Varying a minibinder against D-ribose pyranase

The target is D-ribose pyranase from Bacillales.

Target sequence: MKKAGILHPEMSHLVASLGHTDYVVLGDKGYPVPDHTKRIDLGITEDLPTVLQVLKVIETEFTIDRMIVTEEMLDISPERYKVLQQSYPNILFEKVTHQEFKELTNHSKGIIKTGDTCPYANMIIVSG

Starting binder: GFNLSPEEYMELYRRLEEEMDRGTTELVQILRRNGNLDLAQALHAHQERQREAFAAFMARLAQ

Structure prediction before any mutation:
């Protein structure tokens, strides 16, 4: 039984299917999921898991080209952004409005929904 | 399609939690190395609450 490659079957399959420039959304507790978007619900309870925890779990599964966050994260949750920058000092962080972020979700390969209660904690992870 | 017994589902949750917890520990260490001690302390305190919540969740699954 292989431990490292089996976390959550649907999550493992989604991540494995990402081609160059495909992207996945890591959604906080409150993020609305469009009806047509593939959805994986990982939330157990508030803040379990967080977006950060899911990111740490999937970060080794593919090459990350860049991360997309919202201007609202920087404004409302600057400490979350600081953790991200310090954890990923060599990754490009692209900033968009929350409206632009929602539009990008419509073309993602899927959304992994978490229990993260940090305001505007949503992220897009773009595959390299 | 993944068809697991209750015990296999519990082991899957344990493995997922172990990886998430290790990742959080790494984040705390990064923050401390960079001198962000208040933020590191807050994240560590949050990690302890998560460990308690997970233990409660696993106890309910075993019932």

All structures and binding outcomes here are computational predictions, and none has been measured.

What does Phe2Ile do in the binder's opening loop, where Phe2 rests against the target's Pro9? Predicted binding is much weaker, and the starting design remains the baseline. The mutant cannot be placed reliably on the target, but a flat ring may cover proline better than a branched side chain does.

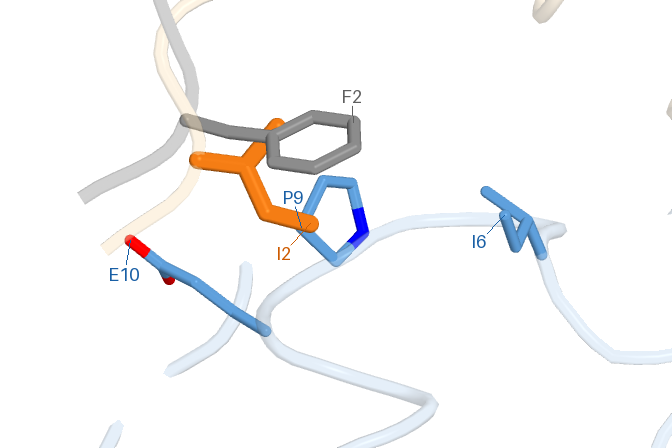
Phe2Ile overlaid on the baseline pose, with the old side chain gray, the new one orange and target residues Ile6, Pro9 and Glu10 blue. Dashes in these pictures mark polar contacts in a single prediction; a bond that most other predictions lack is treated as absent in the text.

How does Leu12Val fare, shortening a first-helix residue that touches the target's Leu7 and Pro9? Predicted affinity is much higher, and this mutant becomes the baseline. Val12 sits against the target's Leu7 and His8. The smaller side chain may let the helix settle more comfortably beside that loop, even though binder Thr24 loses its hydrogen bond to target Gln53.

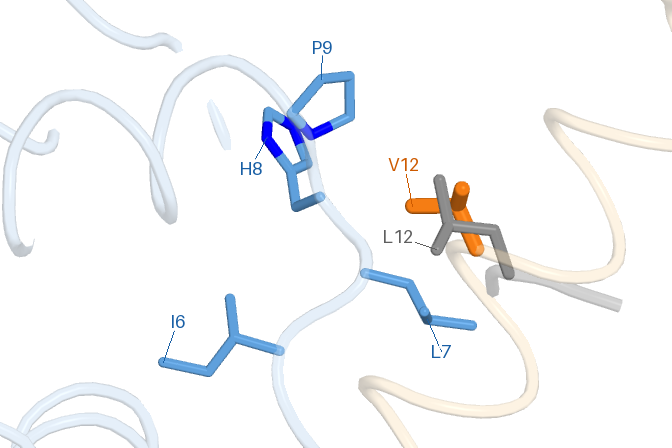
Leu12Val beside target residues Ile6, Leu7, His8 and Pro9.

What about Phe2Tyr/Leu27Ile/Leu39Phe? In the baseline, Phe2 meets the target's Pro9 and Glu10, Leu27 its Leu52 and Lys56, and Leu39 its Glu79 and Val83. The combination is predicted to destabilize the complex greatly. Each substitution looks conservative, but with no dependable bound structure, the loss cannot be traced to any one.

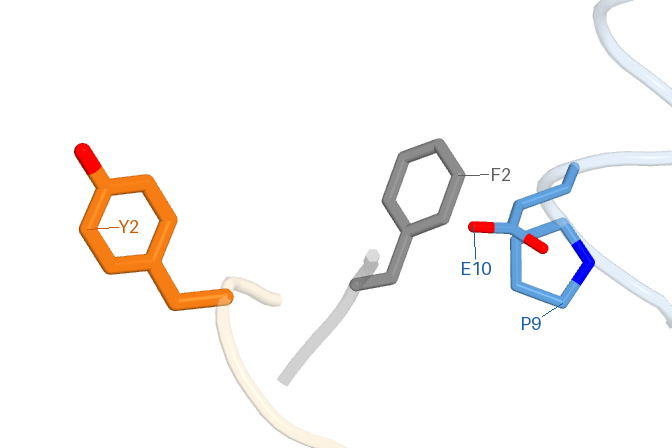
Phe2Tyr overlaid on the baseline pose near target Pro9 and Glu10.

Does Glu19Asn matter, given that Glu19 only grazes the target's Gly5 and Val57? Predicted binding is weaker. Asn19 just brushes the target's Leu7 and Val57, while binder Gln50 loses contact with target Leu48. These small shifts offer no clear explanation.

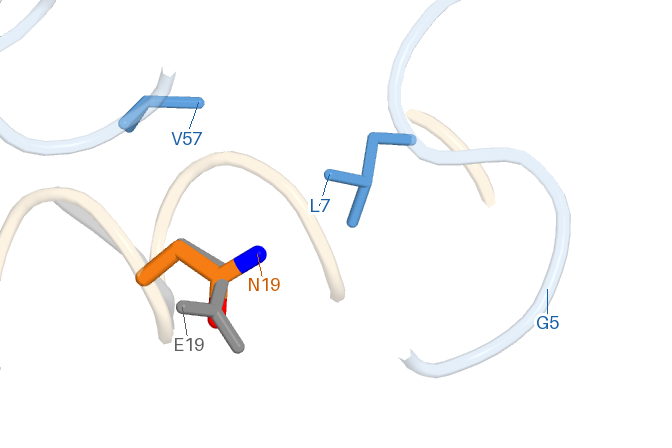
Glu19Asn with target residues Gly5, Leu7 and Val57.

What follows from Val12Tyr/Gly23Tyr/Gln50Ala? Val12 touches the target's Leu7 and His8, and Gly23 hardly reaches its Lys56. Gln50, on the second helix, lies against target Leu48 and hydrogen-bonds to Gln53 and the Asp47 backbone. Predicted affinity is far lower, with no trustworthy placement. The two large rings may crowd the interface, and alanine cannot make glutamine's side-chain hydrogen bonds.

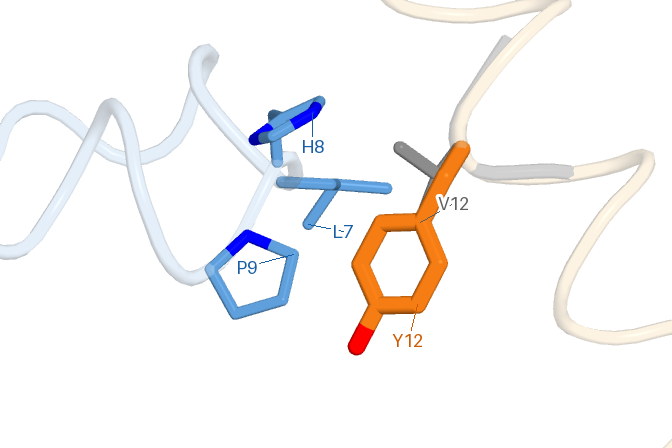
Val12Tyr overlaid on the baseline pose near target Leu7, His8 and Pro9.

How does Arg22Gln play out on the first helix, where Arg22 makes only glancing contact with the target's Lys56? It is predicted to destabilize the complex. Gln22 has no lasting target contact. Elsewhere the binder gains contacts with target Lys82 and Gln86 and loses one with Leu48, leaving the cause unclear.

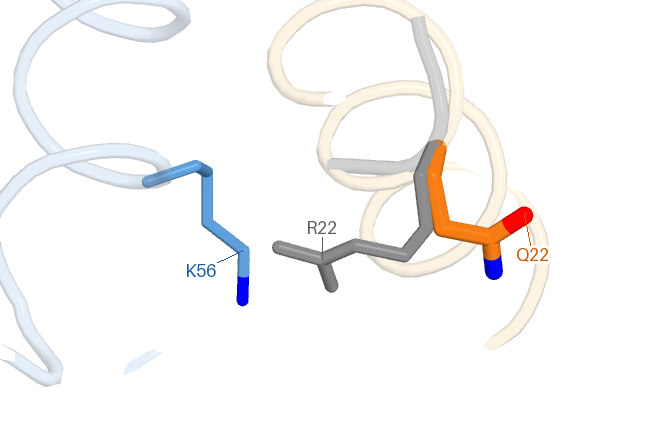
Arg22Gln near target Lys56.

What happens with Val12Ala/Ile30Arg/Glu52Ala? Val12 lies against the target's Leu7 and His8, and Ile30 against its Gln86 and Ser87, while Glu52 has no consistent partner. Predicted binding is far weaker, and the bound arrangement is uncertain. Alanine may be too small at position 12, or arginine ill suited to position 30, but the effects cannot be separated.

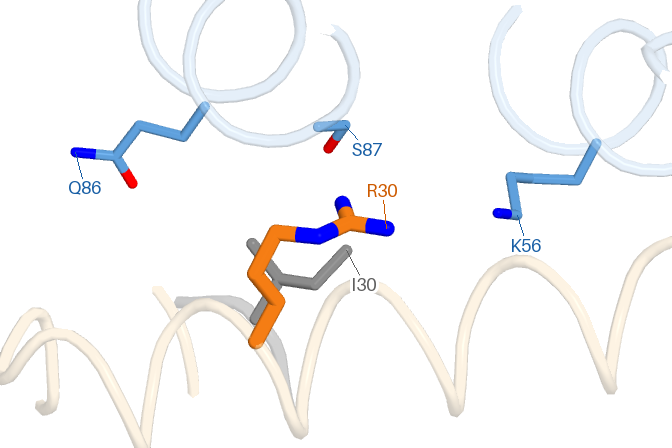
Ile30Arg overlaid on the baseline pose near target Lys56, Gln86 and Ser87.

Where does Phe2Pro/Val12Leu/Phe54Tyr lead? Phe2 covers the target's Pro9 and Glu10, Val12 its Leu7 and His8, and Phe54 its Ile44 and Leu48. The mutant has much lower predicted affinity. Pro2 makes no sustained contact, Leu12 returns to target Leu7 and Pro9, and Tyr54 only skims Leu48. Leucine has already fared worse than valine at position 12, and the lost aromatic packing probably adds to the cost.

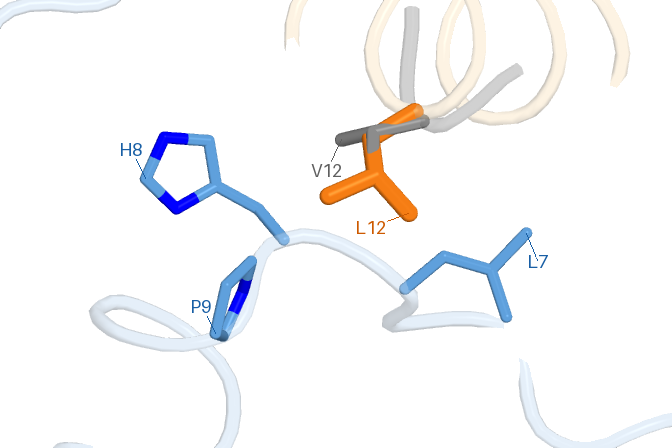
Val12Leu beside target Leu7, His8 and Pro9.

What does Asn36Glu change in the loop between the binder's helices, where Asn36 hydrogen-bonds to the target's Lys82 and Gln86? Predicted binding is stronger, so Glu36 joins Val12 in the baseline. It lies against both target residues and forms a salt bridge with Lys82, a charge pairing that plausibly explains the gain. Nearby, binder Leu31 and Asn34 add contacts with target Gln86.

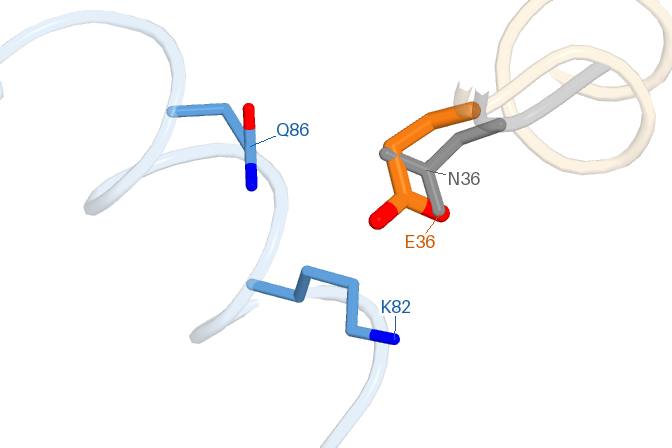
Asn36Glu with target Lys82 and Gln86.

How does the complex respond to Glu19Tyr/Met20His/His46Lys? Glu19 now touches the target's Leu7, Met20 nestles among its Pro49, Gln53 and Val57, and His46 hydrogen-bonds to its Asp47. Predicted affinity is much lower, and no convincing pose emerges. Replacing flexible methionine with a polar ring in a largely nonpolar patch is one possible cause, though it is not tested alone.

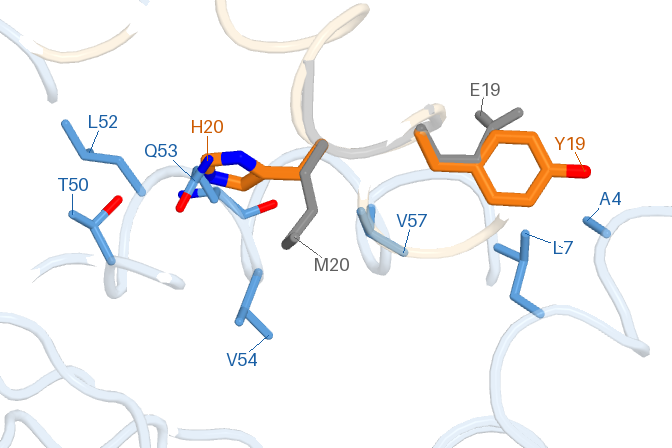
Met20His and Glu19Tyr overlaid on the baseline pose, with target residues including Leu7, Gln53 and Val57.

What comes of Gln50Lys, at a residue that hydrogen-bonds to the target's Gln53 and Asp47 backbone? It is predicted to destabilize the complex severely. Lys50 still touches the target's Asp47, Leu48 and Gln53 but makes neither hydrogen bond. An amide can both donate and accept, whereas lysine's amine only donates, which probably suits this site poorly.

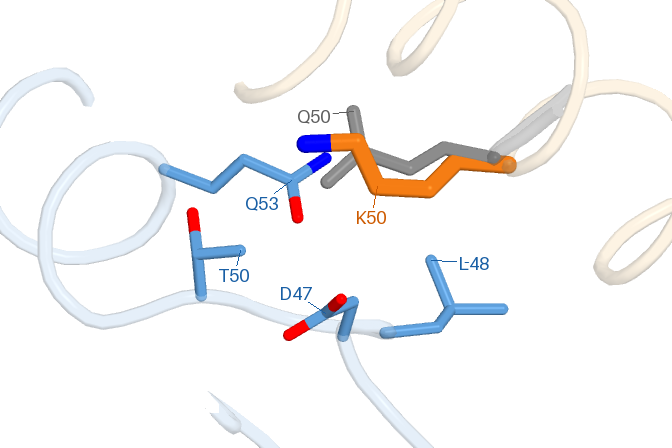
Gln50Lys among target Asp47, Leu48, Thr50 and Gln53.

Does Tyr13Met make a difference where the first helix leans on the target's Ile44? Predicted binding is essentially unchanged, and the baseline keeps tyrosine. Met13 touches the same isoleucine, suggesting that nonpolar contact matters more here than the ring or its hydroxyl.

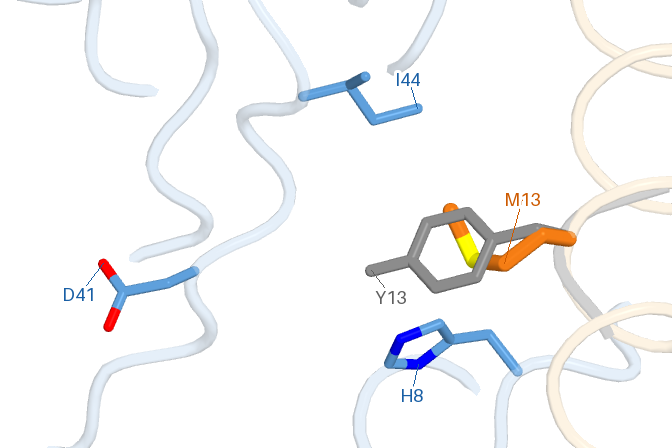
Tyr13Met with target His8, Asp41 and Ile44.

And Gln50Asn, which shortens the side chain bonded to the target's Gln53 and Asp47 backbone? Predicted affinity is about the same, so glutamine stays. Asn50 keeps both hydrogen bonds and touches target Leu48. Set beside the lysine mutant, this suggests that the amide counts for more than the exact length.

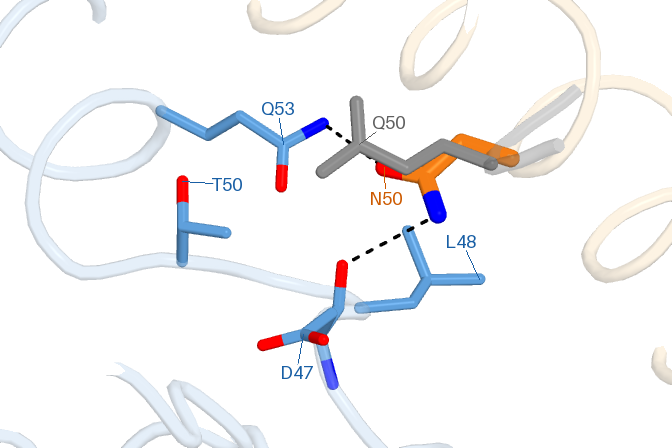
Gln50Asn among target Asp47, Leu48, Thr50 and Gln53.

What if Gly23Gln adds a side chain where the first helix scarcely meets the target's Lys56? Predicted binding is much weaker. Gln23 lies along Lys56 and hydrogen-bonds to its backbone, but binder Glu26 loses its salt bridge to that lysine. The new side chain may displace an interaction worth more than those it adds.

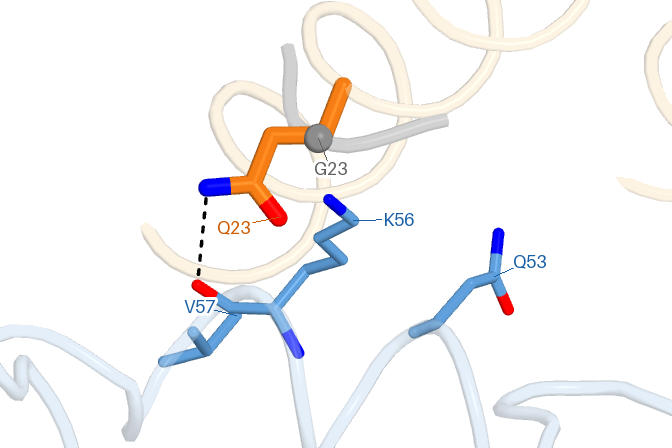
Gly23Gln beside target Gln53, Lys56 and Val57.

How does Phe54Leu affect the second helix, whose Phe54 spans the target's Ile44 and Leu48? This mutant's predicted affinity is lower. Leu54 loses Ile44 and only brushes Leu48. Although still hydrophobic, leucine appears to lack the reach to cover both.

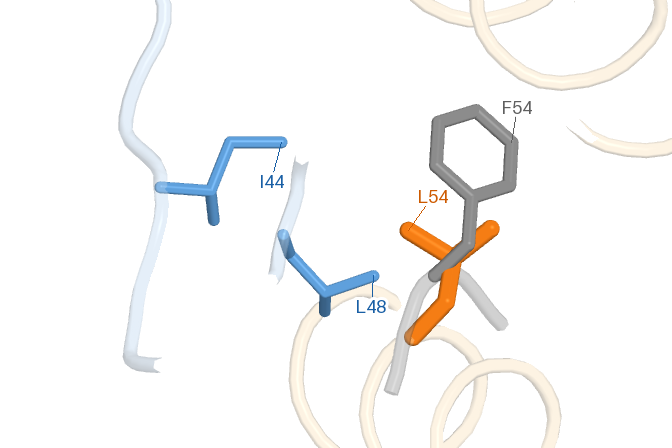
Phe54Leu with target Ile44 and Leu48.

What is the effect of Tyr13Met/Glu19Gly/His46Glu? Tyr13 touches the target's Ile44, Glu19 touches its Leu7, and His46 hydrogen-bonds to its Asp47. Together the substitutions are predicted to stabilize the complex, and all three enter the baseline. Met13 retains its contact, Gly19 grazes target Val57, and Glu46 sits near the like-charged Asp47, which would ordinarily be unfavorable. These contacts do not explain the gain. A new hydrogen bond from binder Glu36 to target Gln86, and renewed contact between binder Gln50 and target Leu48, may help, but no single substitution can be credited.

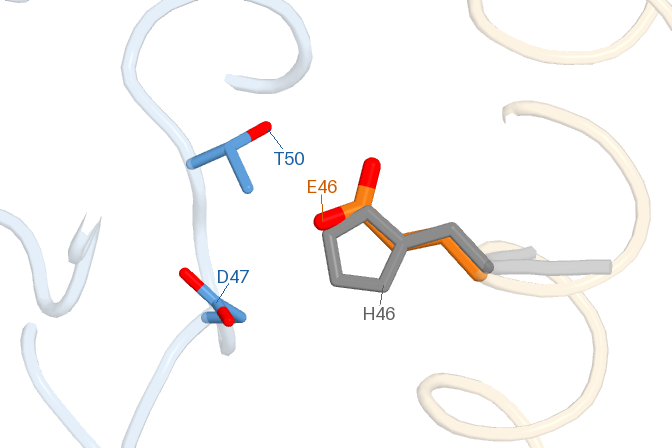
His46Glu near target Asp47 and Thr50.

What does Ala53Ile do on the second helix, where alanine only just reaches the target's Thr45 and Leu48? Predicted binding is weaker, so alanine stays. Ile53 does settle against Leu48, but binder Glu36 loses its hydrogen bond to target Gln86 as binder Asn34 regains one. The extra bulk may subtly shift how the binder sits.

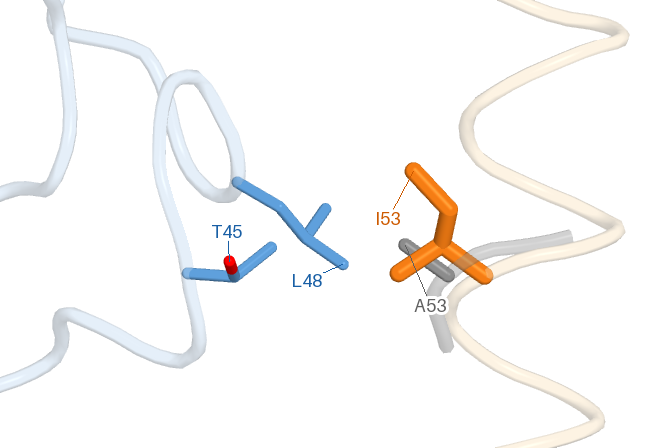
Ala53Ile beside target Thr45 and Leu48.

The best design overall carries Leu12Val/Tyr13Met/Glu19Gly/Asn36Glu/His46Glu. Its predicted binding is much stronger than the starting design's, and its interface is modelled with confidence.

Final binder: GFNLSPEEYMEVMRRLEEGMDRGTTELVQILRRNGELDLAQALHAEQERQREAFAAFMARLAQ

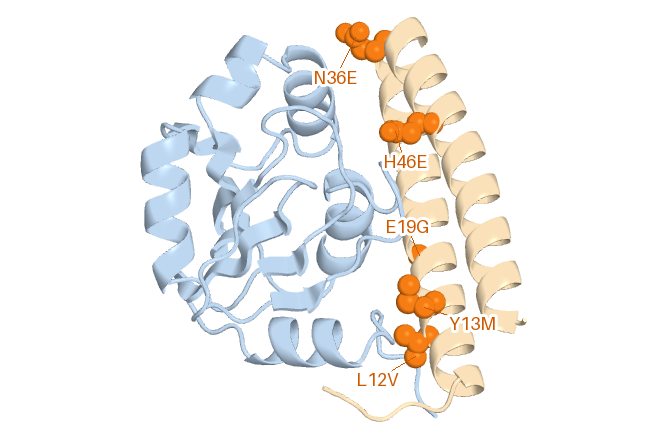
The final complex, with the target pale blue, the binder pale orange and side chains that differ from the start as orange spheres.

Against this target, the predictions favor nonpolar side chains of well-matched size. They prefer valine to leucine at binder position 12, beside the target's His8 and Pro9, and phenylalanine at both position 2, against its Pro9, and position 54, across its Ile44 and Leu48. Position 13 accepts tyrosine or methionine. Binder Met20, Leu27, Ile30 and Leu39 also pack against the target in the model, though they are only varied in combinations.

Among polar contacts, the predictions favor glutamate at binder position 36 to pair with the target's Lys82, and an amide at position 50 to hydrogen-bond with its Gln53 and Asp47 backbone. They argue against lysine at 50 and, for less clear reasons, asparagine at 19 and glutamine at 22. They also favor keeping binder Gly23 and Ala53 small, with Glu26 free to reach target Lys56: the larger side chains tried at 23 and 53 add contacts yet lower predicted affinity.